# Side-chain substitutions in a minibinder against a PEP-utilising enzyme mobile domain

The target was a bacterial PEP-utilising enzyme mobile domain-containing protein.

Target sequence: MRFTGVPAEPPPPVSGGETLRGWAAGVGRSTGRARALTEPDPGAIAEGEVLVARATDSSWTPVFLRAGGIVVERGGPLSHAAVVARELGVPAVLNVPAATAALDGRLVTVDGDRGEVVIHREPS

Starting binder sequence: PSFSELSEEEQIQDIMDYMRERLIALGTSKRKMERILSNFERFVRENAEETIRIYDRRVARRRWARQ

Predicted starting complex, target first:
């Protein structure tokens, strides 16, 4: 896309790894260990960890309460993830294909303002 | 009184009321909502201190400030 508007200043690039992109759905930024879940179990995520799921519905709402950030493979602006993340003020990025496979177990930063998920390299 | 001044049982009830409100707003069927809330209440009671702290920070401050 051709430059047609200027953000006041872009945030500095997040370094140290691969960046995935999606739709910005929640305000803010959060860093935590990603947990890919197939079922909505609030006990499967620790405080501040990043929830990664293919899609969510109302049964996931308690999990969102604990999550420090949210990444969903599928979802539009009226989806459960978008509505609840905005209500709770949780950084969220939606429409990130293959996020569950790419992110599970990784340390990530979810940037809900830019629609970016940065995967950080870690010492082994 | 503020949320943090409530008894633990009162705090848990506020958490459960909030979750019910969210599920209603999302159009959740009564049967599904009952299942979700039952499982969530068990989780909250088993993890009360942590859940109350998260809820206080994330929800209660905003929710109680509007009153």

All structures and effects on binding described here came from computational prediction, not from laboratory measurement.

## Binder position 58 and the surrounding helices

The first variant carried leucine in place of Ile36, methionine in place of Arg58 and tyrosine in place of Arg62. It was predicted to bind far more loosely than the template (the best design so far, here the starting binder). In the template, Ile36 of the second helix lay against the target's Ser59 and Pro62. On the third helix, Arg58 hydrogen-bonded to the backbone of the target's Phe64, Leu65 and Ala67, and Arg62 to that of its Glu87. The variant could not be placed reliably. Methionine cannot donate such bonds and tyrosine lacks arginine's charge, which may explain the loss.

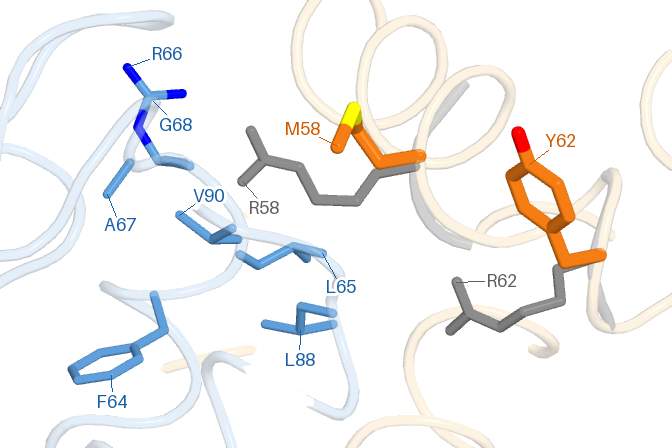
Methionine in place of Arg58 and tyrosine in place of Arg62, overlaid on the template's pose near the target's Phe64 to Gly68, Leu88 and Val90, with old side chains gray, new ones orange and target residues blue. Only one of the repeated predictions is pictured each time, with dashes for its possible hydrogen bonds; the discussion ignores those that don't recur across predictions.

The next variant had proline in place of Phe40 and glutamine in place of Glu50. Its predicted effect on binding was strongly unfavorable. The binder's Phe40 had rested on the target's Pro62, while Glu50 formed a salt bridge with the target's Arg66, close to the like charge of its Glu47. No dependable pose emerged. Glutamine would remove both attraction and repulsion, and proline would remove an aromatic surface and probably distort the second helix.

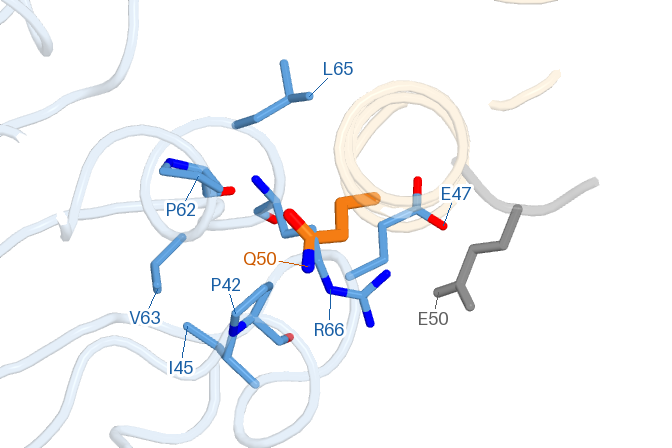
Glutamine in place of Glu50, overlaid on the template's pose near the target's Glu47, Pro62 and Arg66.

With glutamine in place of Leu26 and glycine in place of Arg58, the binder was expected to come out far behind the template. Leu26, on the first helix, had touched the target's Ser58, His80 and Val84. The variant's position on the target was uncertain. A polar amide may suit that partly hydrophobic patch poorly, and glycine has no side chain to reach the target's backbone.

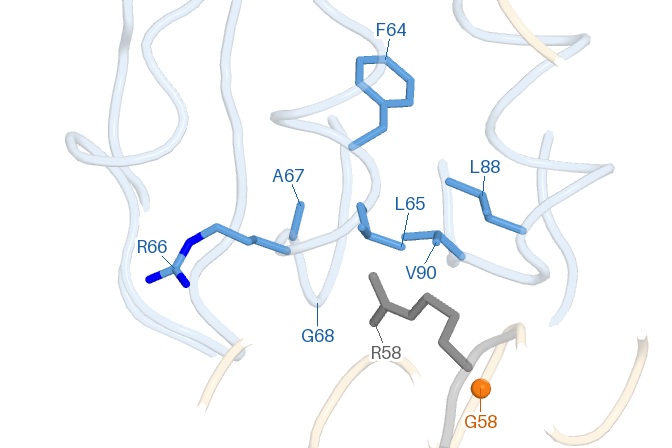
Glycine in place of Arg58, overlaid on the template's pose near the target's Phe64 to Gly68.

Another variant combined arginine in place of Ile54, arginine in place of Tyr55 and glutamine in place of Arg58. In the prediction, it seemed to hurt binding severely. The binder's Ile54 had lain against the target's Glu47, whereas Tyr55 had no persistent partner. Again no trustworthy pose was found. New positive charges on the third helix apparently could not replace the original side chains, although the responsible substitution was not isolated.

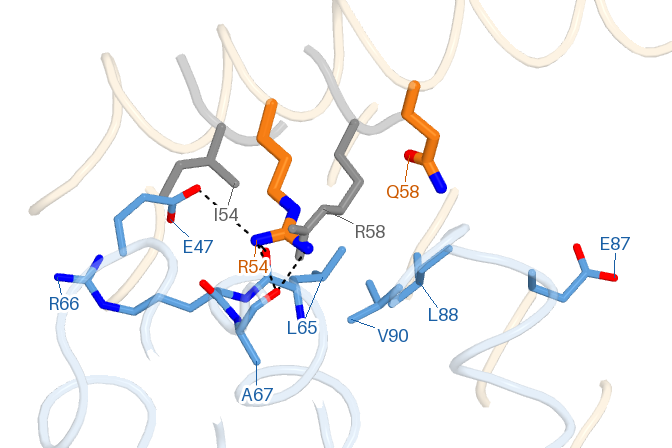
Arginine in place of Ile54 and glutamine in place of Arg58, with the target's Glu47, Leu65, Arg66 and Ala67.

With glutamine in place of Leu23 and lysine in place of Arg58, predicted affinity was gained. Where the binder's Leu23 had simply leaned on the target's Ser58, Gln23 hydrogen-bonded to its backbone. Lys58 lost arginine's bond to the target's Phe64, but kept the backbone bonds to Leu65 and Ala67 and the packing against Leu65. A long, positively charged donor plausibly suits backbone carbonyls near the end of a target helix. Neither substitution could be credited alone, and both passed into the new template.

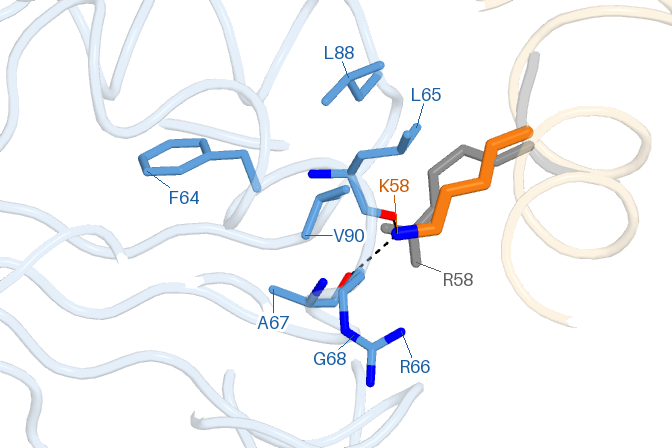
Lysine in place of Arg58, with the target's Phe64, Leu65, Arg66 and Ala67.

## The first two helices, facing the target's Ser58, Thr61 and Val84

The following variant had leucine in place of Arg22, leucine in place of Gln23 and aspartate in place of Glu50. It was predicted to bind more tightly than the template. The binder's Arg22 had formed a salt bridge with the target's Glu87; Leu22 gave this up but stayed against Glu87 and also reached Thr61. The restored Leu23 exchanged the backbone hydrogen bond for packing against the target's Ser58 and Thr61. The shorter Asp50 only grazed the target's Arg66, and Leu26 lost touch with the target's Ser58.

Burial of Thr61 by adjacent leucines may have outweighed the lost polar interactions. This variant, which retained Lys58, became the template.

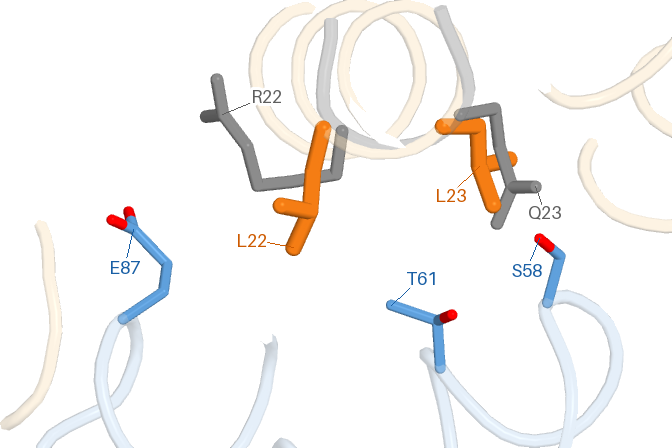
Leucine in place of Gln23 and of Arg22, with the target's Ser58, Thr61 and Glu87.

For asparagine in place of Leu22 with leucine in place of Lys32, the computed effect on binding was strongly unfavorable. Asn22 left the target's Thr61 and scarcely reached Glu87. On the second helix, Leu32 had no lasting contact where lysine had formed a salt bridge with the target's Asp57. The binder's Lys58 also stopped packing against the target's Leu65. The variant thus removed nonpolar surface at one site and a complementary charge at another, and either could have been costly.

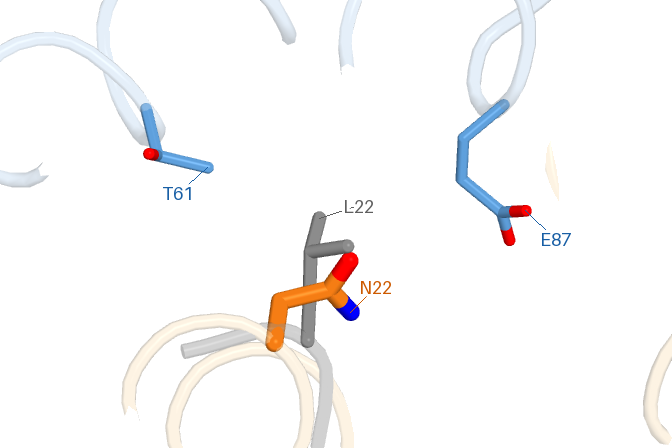
Asparagine in place of Leu22, with the target's Thr61 and Glu87.

A variant with methionine in place of Leu26 and leucine in place of Ile36 was expected to fall well behind the template. Met26 kept leucine's partners, the target's His80, Val83 and Val84. Ile36 had spanned the target's Ser58, Ser59 and Pro62, but Leu36 retained only Ser59, to which the binder's Lys32 gained a hydrogen bond. Isoleucine's branch close to the backbone may fit this surface better, though these modest changes did not fully explain so large a drop.

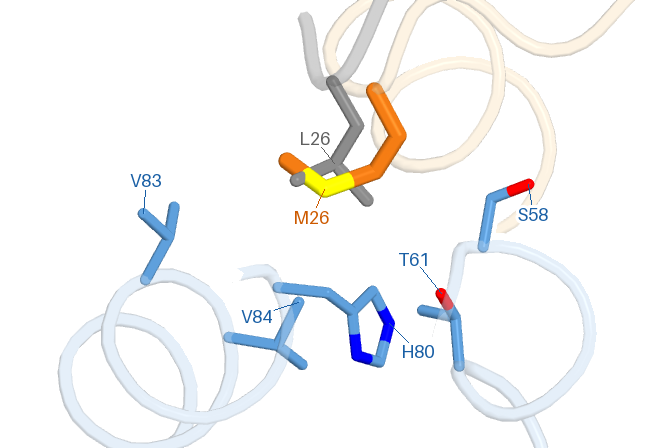
Methionine in place of Leu26, with the target's His80, Val83 and Val84.

## Contacts around the target's Pro62, Leu65 and Glu47

Leucine in place of Phe40, together with glutamine in place of Lys58, seemed in the model to hurt binding greatly. No reliable placement was obtained. Leucine is hydrophobic but lacks the flat ring that had covered the target's Pro62. Glutamine can donate hydrogen bonds, but it is shorter than lysine and uncharged, so it may hold the backbone of the target's Leu65 and Ala67 less well.

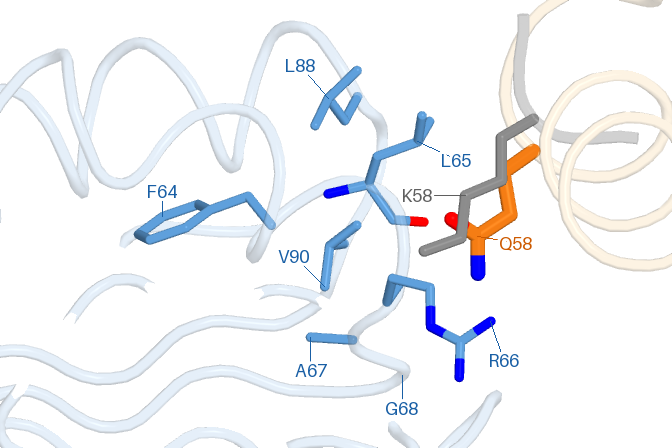
Glutamine in place of Lys58, with the target's Phe64 to Gly68, Leu88 and Val90.

With proline in place of Leu22 and lysine in place of Ile54, much predicted affinity was lost. In this template, Ile54 lay against the target's Leu65 as well as Glu47. The variant had no well-defined pose. Proline could strain the first helix, and lysine, despite the nearby acid, may be a poor substitute for a compact hydrophobic side chain beside Leu65.

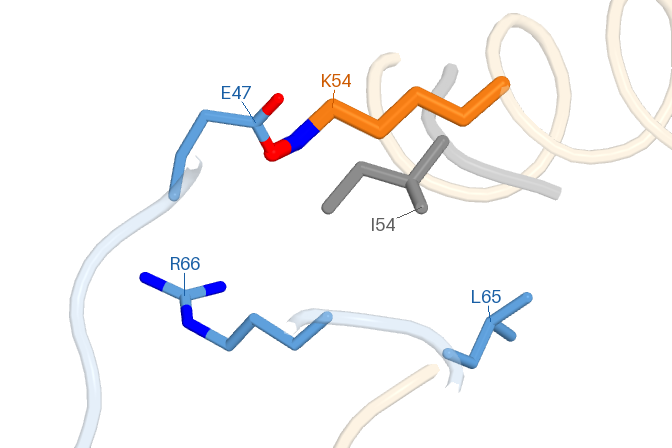
Lysine in place of Ile54, with the target's Glu47, Leu65 and Arg66.

The next variant carried proline in place of Leu22, isoleucine in place of Leu23 and tyrosine in place of Ile36. It was predicted to bind much more loosely than the template. Pro22 moved from the target's Thr61 toward Val84 while still touching Glu87. Ile23 kept Thr61 and made a backbone hydrogen bond with the target's Ser58. Tyr36 hydrogen-bonded to the target's Asp57 and touched Ser58, but left Ser59 and Pro62.

Elsewhere, the binder's Met19 traded the target's Thr61 and Pro62 for Leu88. Tyr18 left Leu88 and bonded to the backbone of the target's Glu87, and Phe40 gained the target's Thr61. The binder appeared to have shifted, and the new hydrogen bonds seemingly did not repay the disrupted packing.

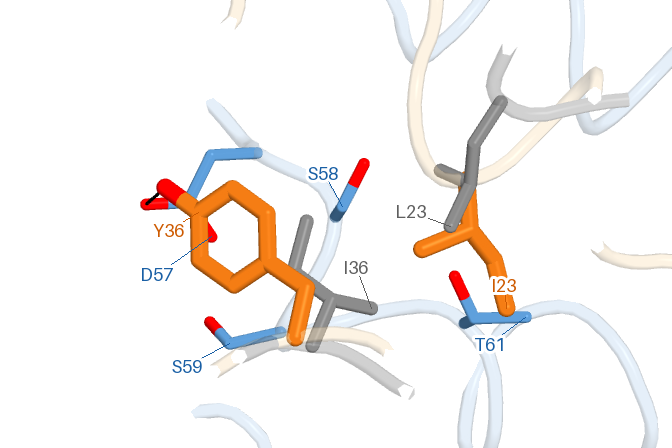
Tyrosine in place of Ile36 and isoleucine in place of Leu23, with the old binder overlaid on the new pose near the target's Asp57, Ser58, Ser59 and Thr61.

For leucine in place of Ser2, proline in place of Ala48 and glutamate in place of Asp50, the computed effect on binding was essentially null, and the template was kept. Binder positions 2 and 48 had no lasting target contact before or after. Glu50 recovered the salt bridge with the target's Arg66, but again approached the negative charge of its Glu47, and the two effects may have cancelled. This suggested that the earlier gain owed more to the leucines than to Asp50.

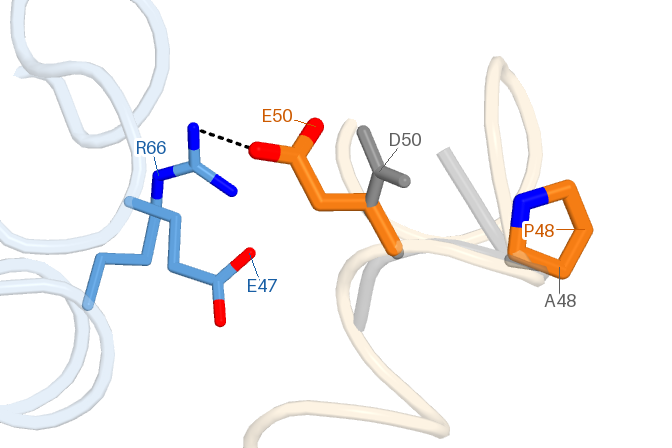
Glutamate in place of Asp50 and proline in place of Ala48, with the target's Glu47 and Arg66.

## The aromatic contacts and the flanks of the interface

With tryptophan in place of Phe40, lysine in place of Phe43 and methionine in place of Lys58, the binder was expected to finish far behind the template. Phe43, on the second helix, had lain against the target's Pro42, Gly43 and Arg66. The variant could not be positioned with any certainty. Lys43 would bring a positive charge toward that arginine, Trp40 might crowd the target's Pro62, and Met58 would offer no hydrogen-bond donor.

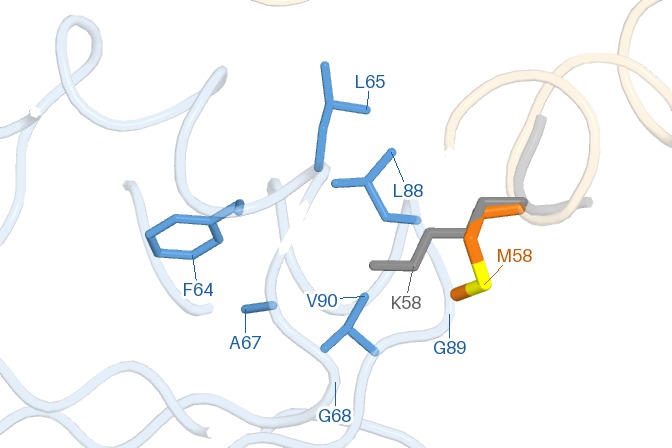
Methionine in place of Lys58, with the target's Phe64, Leu65, Ala67 and Leu88.

Glycine in place of Leu22, glutamate in place of Leu23 and asparagine in place of Lys58 together seemed to hurt predicted binding badly. No credible pose was found. The variant lacked both leucines that had covered the target's Thr61, and asparagine was probably too short to reproduce lysine's backbone bonds.

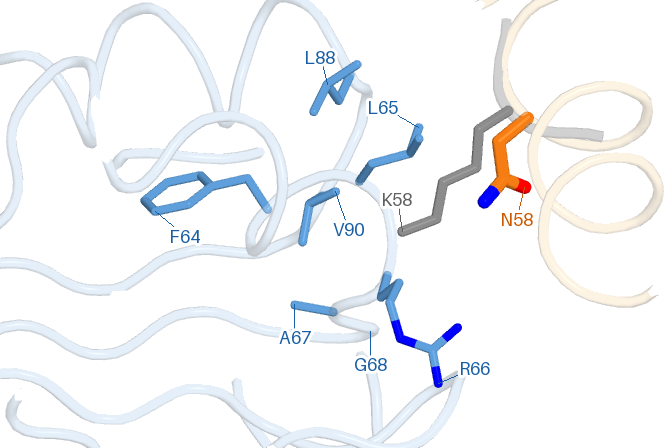
Asparagine in place of Lys58, overlaid on the template's pose near the target's Phe64 to Gly68.

With histidine in place of Tyr18, methionine in place of Leu26 and isoleucine in place of Phe40, computed affinity fell sharply. Tyr18, on the first helix, had hydrogen-bonded to the target's Glu87 while resting on its Leu88. The variant's placement was unresolved. The smaller histidine may not serve both partners, and isoleucine again removed the ring over the target's Pro62.

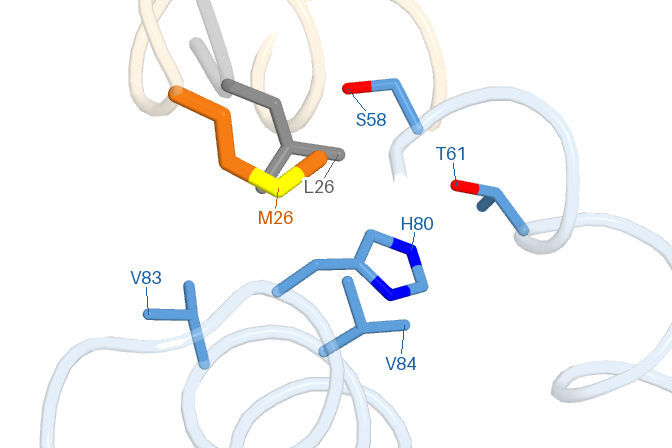
Methionine in place of Leu26, with the target's Thr61, His80, Val83 and Val84.

A variant with tyrosine in place of Leu26, alanine in place of Lys32 and isoleucine in place of Arg57 was predicted to bind far more loosely than the template. Tyr26 kept the target's Val83 and Val84 but lost His80. Neither Ala32 nor Ile57 held a steady contact, so the salt bridges they displaced, to the target's Asp57 and Glu47 respectively, disappeared. Losing charge pairing on both flanks was a plausible cause, although tyrosine's bulk may have contributed.

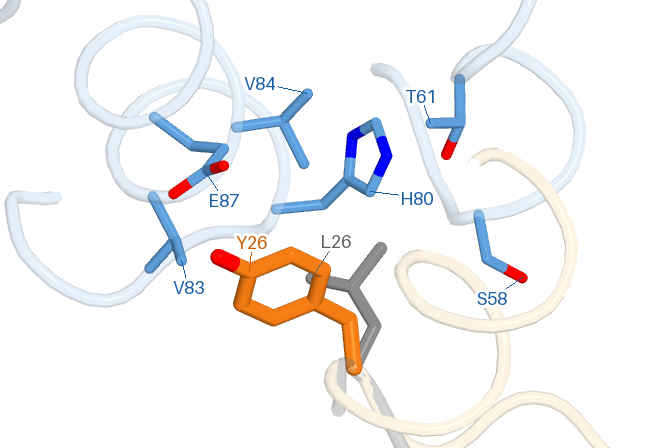
Tyrosine in place of Leu26, with the target's His80, Val83 and Val84.

For tryptophan in place of Tyr18, glutamine in place of Arg53 and lysine in place of Arg57, the predicted effect on binding was unfavorable. Trp18 kept the target's Leu88 and reached Leu65, but lost the hydrogen bond to Glu87. Lys57 preserved a salt bridge with the target's Glu47, whereas Gln53 lost that interaction. The binder's Asp50 now paired with the target's Arg66 and approached Glu47. Leu23 withdrew from the target's Ser58, and Lys58 no longer packed against Leu65. The larger ring apparently did not compensate for these losses.

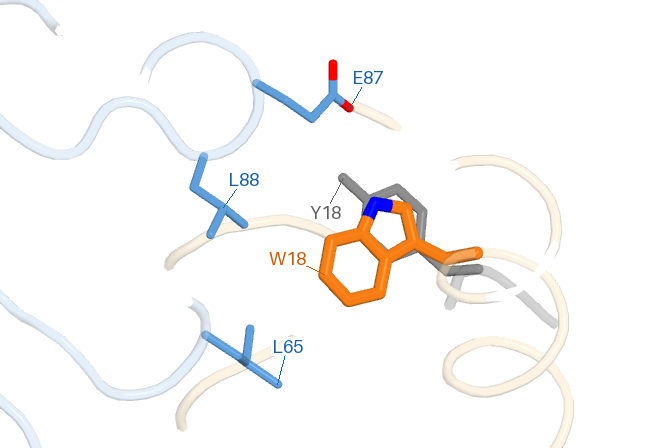
Tryptophan in place of Tyr18, with the target's Leu65, Glu87 and Leu88.

## The interface as a whole

The best design had leucine in place of Arg22, aspartate in place of Glu50 and lysine in place of Arg58. It was predicted to bind far better than the starting binder, and its interface was modelled with confidence.

Final binder sequence: PSFSELSEEEQIQDIMDYMRELLIALGTSKRKMERILSNFERFVRENAEDTIRIYDRKVARRRWARQ

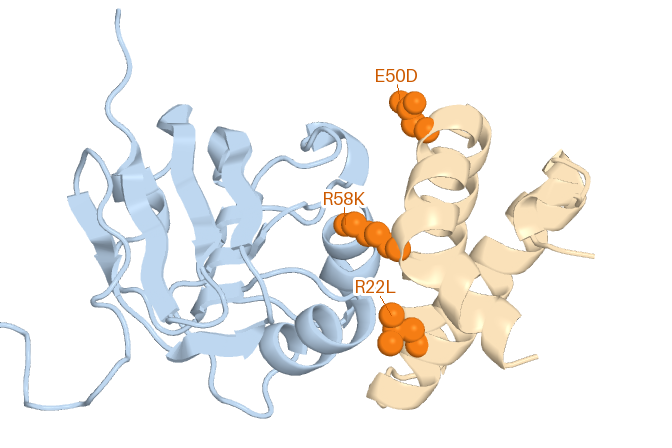
The final complex, with the target pale blue, the binder pale orange and side chains that differ from the start as orange spheres.

Because substitutions were always combined, preferences at single positions remained inferences. The predictions favored a hydrophobic center: binder Met19, Leu22 and Leu23 around the target's Thr61, Leu26 against its His80, Val83 and Val84, and Ile36 and Phe40 over its Pro62. Phe43 covered the target's Pro42, Gly43 and Arg66, and Ile54 met its Leu65.

Around this center, they favored a long, positively charged donor at binder position 58 for the backbone of the target's Leu65 and Ala67. Basic side chains faced the target's acids: Lys32 for Asp57, Arg53 and Arg57 for Glu47, and Arg62 for Glu87. The binder's Tyr18 and Thr28 supplied hydrogen bonds to the target's Glu87 and Ser58, respectively, and position 50 accepted either acid.

The predictions argued against uncharged residues at binder positions 32 and 58, proline, glycine or asparagine at 22, and positive charge at 43 or 54. Every variant that replaced Leu26, Ile36 or Phe40 was also predicted to bind far worse, even with similar hydrophobic residues, which suggested that this target rewards side-chain shape as well as hydrophobicity.